# A Helical Minibinder on Peptidylprolyl Isomerase

The binder covers a surface built mostly of strands and loops, where aromatic side chains lie among charged groups and exposed backbone. It belongs to a peptidylprolyl isomerase from Ascomycota.

Target sequence: MGVTKQLISPGNGTDKPKQGDTITMEYTGTLYDANAPDNKGKQFDSSVGRGDFQTKIGVGQVIRGWDEGVLSADGGMTLGEKCRLTITGDYAYGSRGFPGLIPPNATLVFDVQLKGINSKMM

Starting minibinder, 65 residues: MSIDSALSKIKKLLKKLGNKNYERLVEYIISIGEENKDDEEYQKEFKEILEEIIEFFEEEVKEKQ

Predicted starting complex, target first:
């Protein structure tokens, strides 16, 4: 599977986003490092201190690992949930990566918190 | 090209692409550039990275067409 989810902190257990919903997320993205604590290597992105991230989910506006990690992995995230998504390169930025931040074929680790589903906030 | 010109072009390319992750990655790179605004060597690297992003995005736009 191209995305693996590890629960960090449970959400409310009942409110799950659906395909097409607008979600509000706090996240920190790091490169996968097998030798680092929690496999979290060099940080390439974070919403912390820069305002929460809003996107439609399940519609290809974000990397596939987010679409599937939020909606499907381990039954999907619930409102307030914090989890760690480990996303293989083919479910992330692929062979092109991203200049200055993400090398080709990089596996990524995202610590995320689902803070909102449409107008419903944690 | 100047940093301001590069950023303006990147913003236009992002609108064409519609990729929210790319938008956040660019914002993150910009924030690091600002945190290092007094580091002359880093500002040269920052400008080069922005120019690489332009080329990268121009190719991504072509692939969508």
């Amino acid at each position: 599977m191209g995305v693996t989810k590890q629960l960090i902190s449970p959400g409310n257990g009942t409110d799950k986003p659906k395909q097409g919903d607008t979600i509000t997320m706090e996240y920190t993205g790091t490169l996968y490092d097998a030798n680092a604590p929690d496999n979290k290597g060099k940080q390439f992105d974070s919403s912390v201190g820069r305002g929460d991230f809003q996107t439609k989910i399940g519609v290809g506006q974000v990397i596939r690992g987010w679409d599937e990690g939020v909606l499907s992995a381990d039954g999907g995230m619930t409102l307030g949930e914090k989890c760690r998504l480990t996303i293989t390169g083919d479910y992330a930025y692929g062979s092109r990566g991203f200049p200055g931040l993400i090398p080709p074929n990089a596996t990524l680790v995202f610590d995320v918190q689902l803070k909102g589903i449409n107008s419903k906030m944690m | 090209m100047s940093i301001d010109s590069a950023l303006s072009k990147i913003k236009k390319l992002l609108k064409k692409l519609g990729n929210k992750n790319y938008e956040r990655l660019v914002e993150y790179i910009i924030s690091i550039g600002e945190e290092n605004k007094d580091d002359e060597e880093y500002q040269k690297e920052f400008k080069e990275i922005l120019e690489e992003i332009i080329e990268f995005f121009e190719e991504e736009v072509k692939e969508k067409q």

Binder helix 2 lies across target F44, D45, R50, F53 and Y93. Helix 3 follows the target loop from R96 to G100, and both helices touch its F98.

All structures and binding changes here are computed predictions, not experimental observations. Each step mutates the binder and is compared with the parent sequence, the best design up to that point.

## Step 1: E60Y

E60Y is predicted to leave the binder less able to bind. Tyrosine still rests against target R96 but cannot keep glutamate's salt bridge, and binder F56 loses its backbone hydrogen bond to that arginine. A new salt bridge from binder E63 apparently does not compensate, and the mutation is dropped.

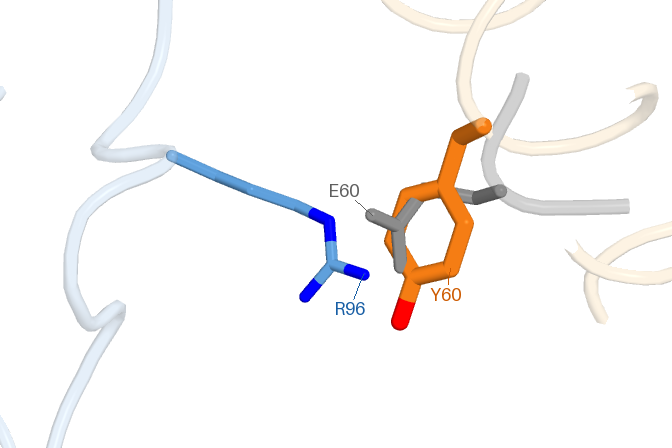
E60Y beside target R96, with the old side chain gray, the new one orange and the target blue. Here and below, any dashes link polar atoms that lie close in one sampled model; the text counts only contacts that most of the models share.

## Step 2: L25I, E52G and F56W

Relative to the parent sequence, these mutations sharply lower predicted affinity and are discarded. Isoleucine, branching nearer the backbone than leucine, misses target L101 and I102. Glycine scarcely reaches target P99, and tryptophan lacks the backbone hydrogen bond to target R96. Any of these changes could contribute.

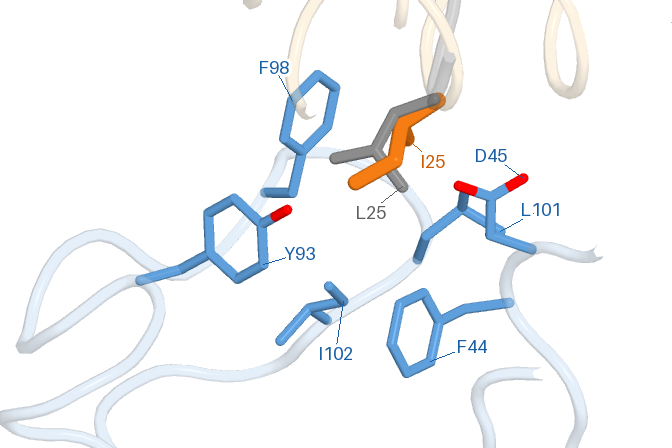
L25I among target F44, D45, Y93, F98, L101 and I102.

## Step 3: N21T, Y22M and L25D

Modelled engagement of the target wanes steeply, and the parent sequence stands. No reliable bound arrangement emerges. Placing charged aspartate where leucine met aromatic rings and the target's acidic D45 is a plausible cause, though not an isolated one.

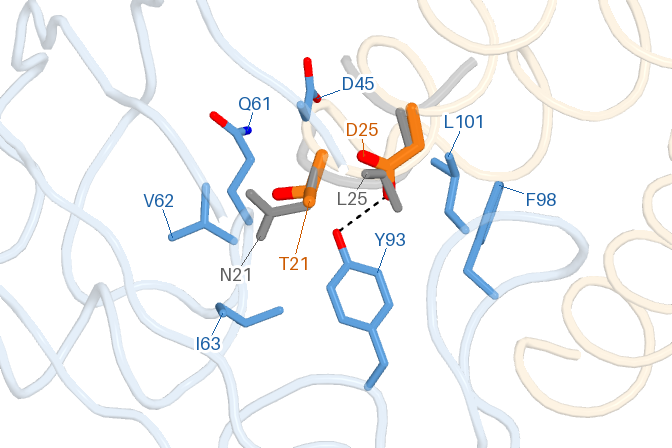
L25D and N21T near target D45, V62, I63, Y93 and F98.

## Step 4: E52L

There is reason to expect that E52L makes binding neither stronger nor weaker. Leucine lies against target P99 as glutamate does, suggesting that this helix 3 contact needs no charge. Glutamate stays.

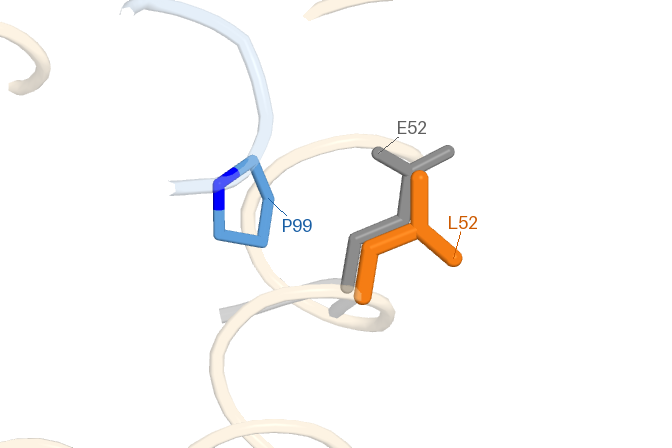
E52L next to target P99.

## Step 5: Y22A

Should Y22A be made, recognition is predicted to deteriorate. Tyrosine on helix 2 nestles against target Y93 and F98, which alanine only grazes, and binder N21, L25 and E60 also lose packing. Bulk here probably supports the surrounding fit, and alanine is rejected.

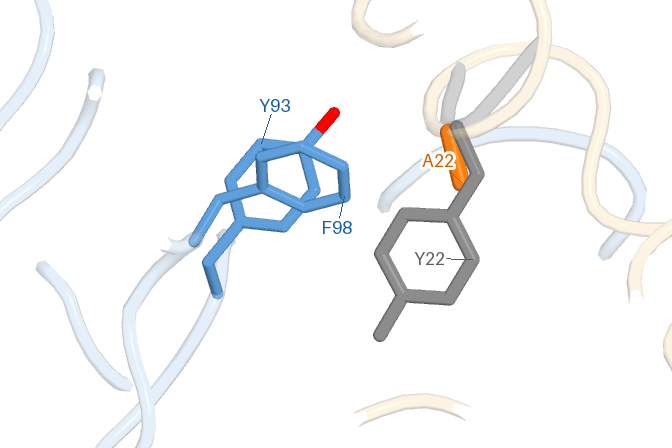
Y22A facing target Y93 and F98.

## Step 6: I29G

The I29G variant is expected to be less able to bind and is set aside. Glycine gives up isoleucine's hydrophobic contact with target F98 and L101, and its flexibility may also loosen helix 2.

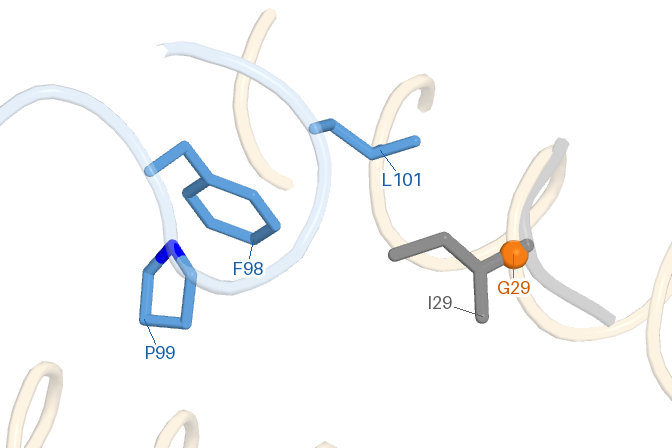
I29G near target F98, P99 and L101.

## Step 7: R24K

R24K keeps computed affinity near that of the parent sequence, which is retained. Lysine still touches target F53 but lacks arginine's hydrogen bonds with target Y27, R50 and G51. It also avoids a close approach to the positive charge of R50, perhaps offsetting those losses.

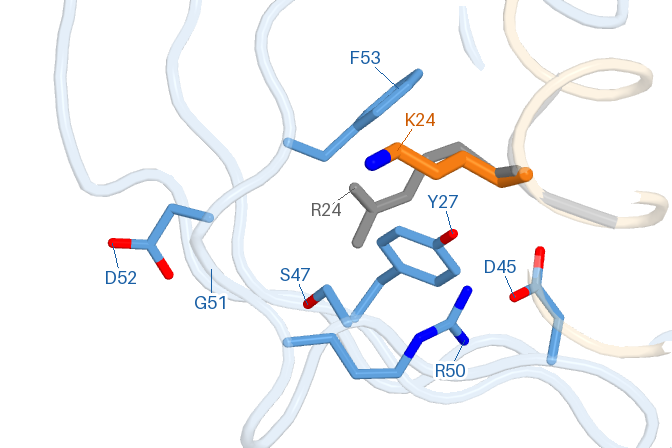
R24K among target Y27, R50, G51 and F53.

## Step 8: K20L

With K20L, predicted engagement persists essentially unchanged. Leucine keeps contact with target F53 and adds target T55, while the backbone hydrogen bond with target Q61 disappears. Added packing may balance lost polar contact, and the mutation is not adopted.

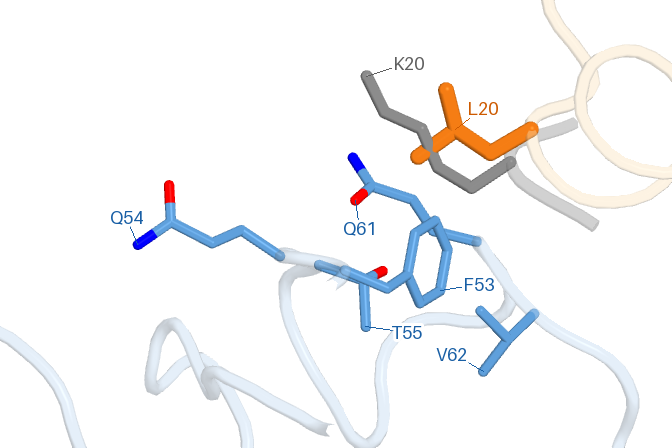
K20L beside target F53, T55 and Q61.

## Step 9: L25V

L25V can be expected to make binding weaker, so leucine remains. Leucine reaches from helix 2 to target F44, D45, Y93, F98, L101 and I102, whereas valine retains only D45 and F98. Since both are hydrophobic, reach and shape probably make the difference.

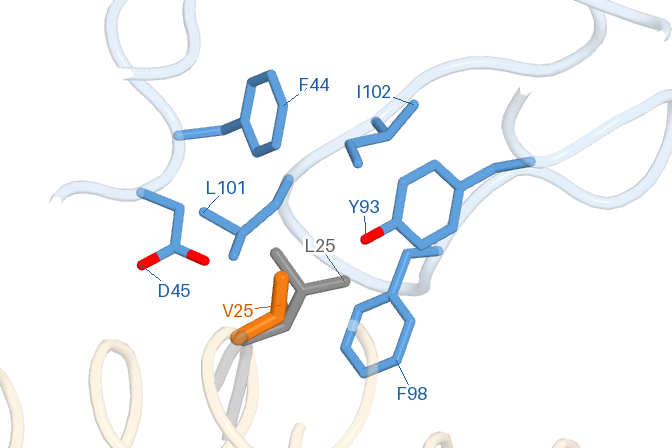
L25V among target F44, D45, Y93, F98, L101 and I102.

## Step 10: V26W, F56W and E63D

If these mutations are made, modelled recognition deteriorates, and none is kept. Binder W56 adds contact with target Y93 and G97, but positions 26 and 63 lose their already marginal contacts. Binder R24 and Y28 also lose hydrogen bonds to target Y27 and Q43, respectively. The added bulk may disturb the fit along helix 2.

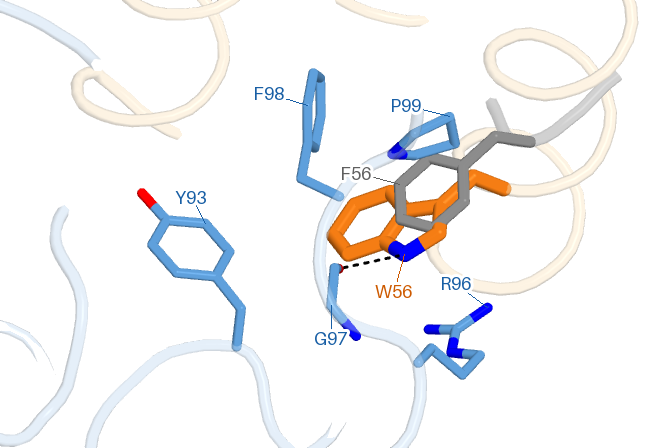
F56W beside target Y93, R96, G97, F98 and P99.

## Step 11: K20R, N21S and E60Y

This variant is predicted to be about as able to bind as the parent sequence, which stands. Arginine adds a hydrogen bond to the backbone of target Q54, serine keeps the one to target I63, and tyrosine forfeits the salt bridge with target R96. Because E60Y alone is unfavorable, one or both of its companions may compensate.

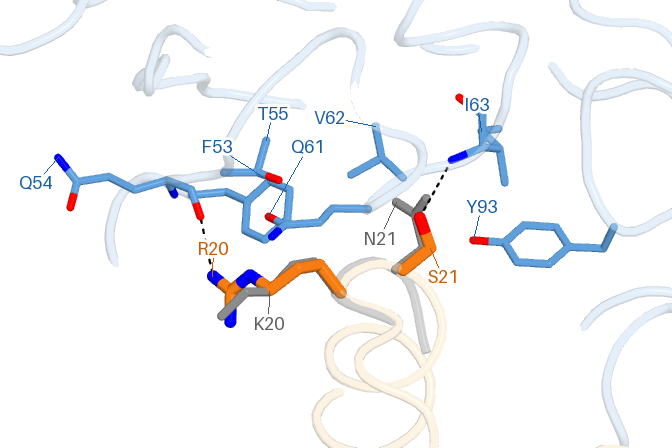
K20R and N21S near target F53, Q54, Q61, I63 and Y93.

## Step 12: N21I, L25G and E27M

With the parent sequence as baseline, this set greatly lowers predicted affinity and is discarded. The binder cannot be placed with confidence. The replaced residues supplied a hydrogen bond to target I63, broad hydrophobic packing and a salt bridge with target R50, and their effects cannot be separated here.

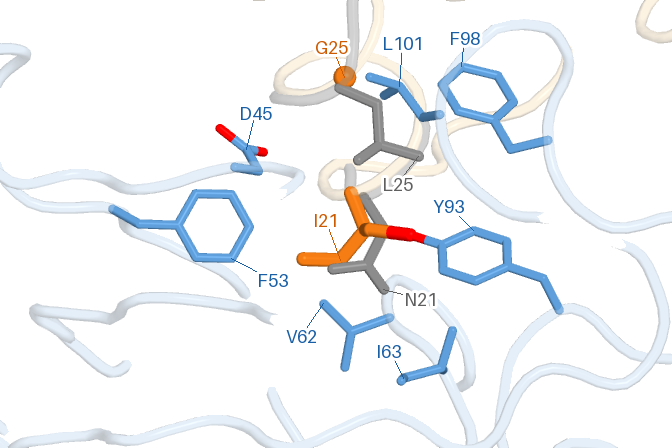
N21I and L25G near target D45, V62, I63, Y93 and F98.

## Step 13: N21S

Predicted engagement intensifies with N21S, which enters the parent sequence. Serine on helix 2 keeps asparagine's contact with target Y93 but loses both the packing against target V62 and the hydrogen bond to target I63. These contacts do not explain the gain.

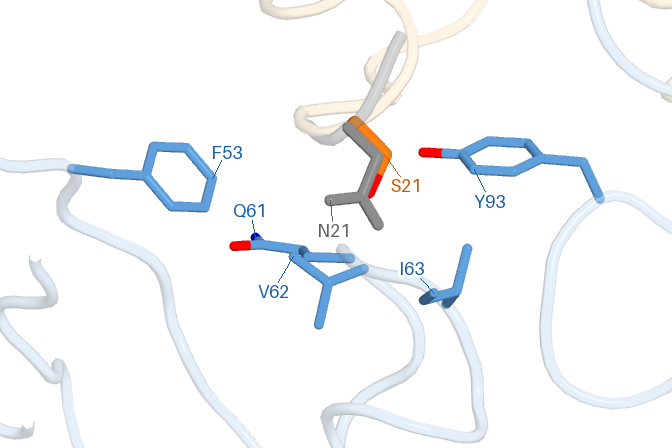
N21S beside target V62, I63 and Y93.

## Step 14: Y22L, L25Y and F56D

There is reason to expect far weaker binding from these mutations, and all are dropped. The modelled complex is too uncertain to show new contacts. Each original residue touched target F98, so crowding at position 25, lost aromatic surface at 22 or charge at 56 could spoil the fit around that ring.

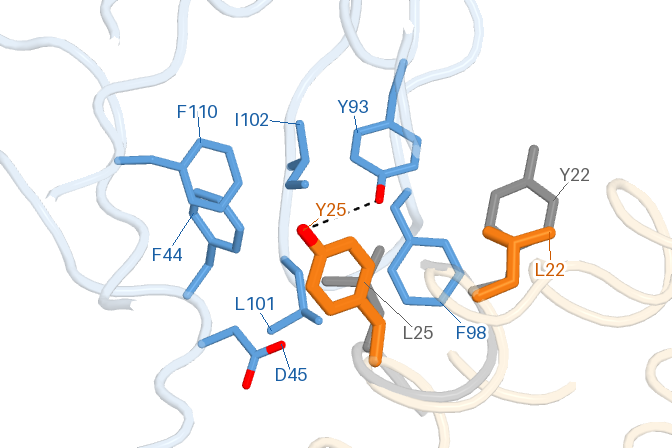
L25Y and Y22L among target F44, Y93, F98, L101 and F110.

## Step 15: Y22M, F56L and E60Y

Should these mutations be made, recognition is predicted to improve greatly, and all join the parent sequence. Methionine keeps target F98 but leaves Y93, leucine holds target R96, F98 and P99 but leaves G97, and tyrosine touches R96 without a salt bridge.

Meanwhile, binder S21 trades contact with target Y93 for hydrogen bonds to the backbone of target Q61 and I63, and binder V26 settles against F98. Smaller side chains may let the helices seat differently, but no single mutation can take the credit.

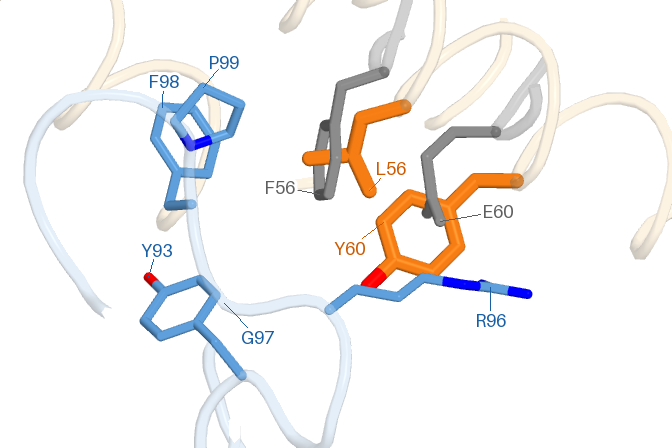
F56L and E60Y along target R96, G97, F98 and P99.

## Step 16: I49Y

I49Y is expected to leave the binder far less able to bind and is rejected. Tyrosine on helix 3 gains a hydrogen bond to the backbone of target P99 but loses target G100. Binder V26 and I29 part from target F98, and binder Y28 from target F44, suggesting that the larger ring upsets the seating of helix 2.

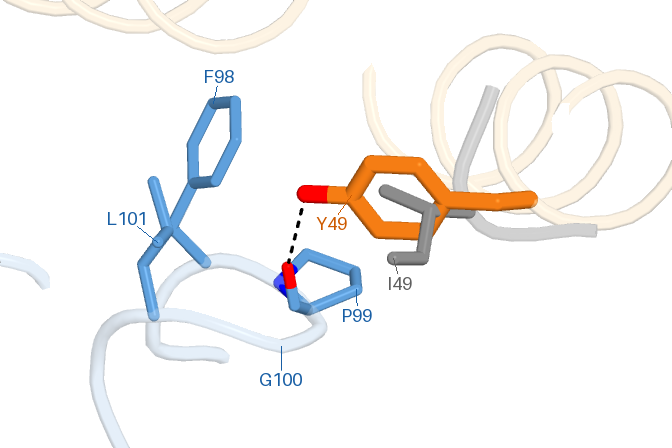
I49Y beside target F98, P99, G100 and L101.

## Step 17: S5G, K20R and K64M

These mutations keep predicted affinity about level with the parent sequence and are not carried forward. Binder positions 5 and 64 make no lasting target contact before or after. Arginine gains a hydrogen bond to the backbone of target Q54 but loses target T55, possibly an even exchange.

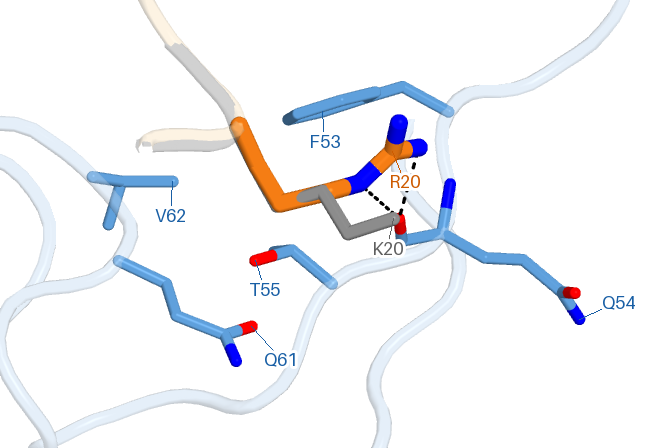
K20R near target F53, Q54, T55 and Q61.

## The final design

The best design comes from step 15 and carries N21S, Y22M, F56L and E60Y. Its interface is modelled with confidence, and its predicted binding is far better than at the start.

Final sequence: MSIDSALSKIKKLLKKLGNKSMERLVEYIISIGEENKDDEEYQKEFKEILEEIIELFEEYVKEKQ

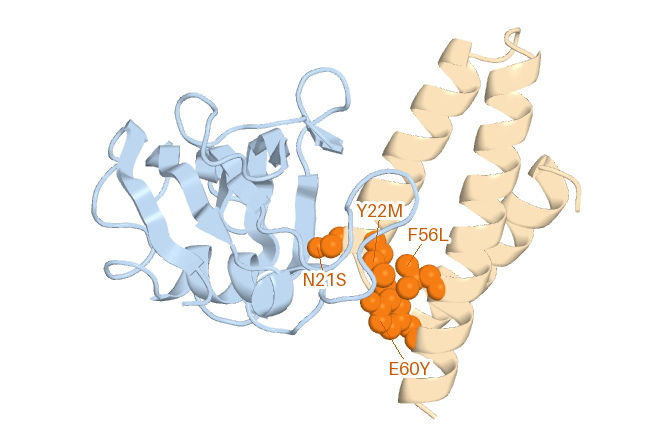
The final complex, with the target pale blue, the binder pale orange and the mutated side chains as orange spheres.

## What this target wants from a binder

The predictions favor a closely fitted hydrophobic center. Leucine suits binder position 25, reaching target F44, Y93, F98 and L101, with binder Y28 alongside. Binder M22, V26, I29, I53, L56 and F57 surround target F98, while binder I49 meets target P99 and G100. Methionine at 22, leucine at 56 and tyrosine at 60 are supported only as a group, in a design that already has S21.

Around this center, the predictions favor small, polar serine at 21, near the backbone of target Q61 and I63. Acidic binder residues complement the target's arginines, E27 pairing with R50 and E59 and E63 with R96, although none is tested alone. Positions 20, 24 and 52 tolerate the single substitutions tried.

The changes to avoid are shortening L25, stripping the side chain at 22 or 29, placing tyrosine at 49, and introducing E60Y by itself into the starting design. An added local contact appears to be worth little when the fit elsewhere suffers.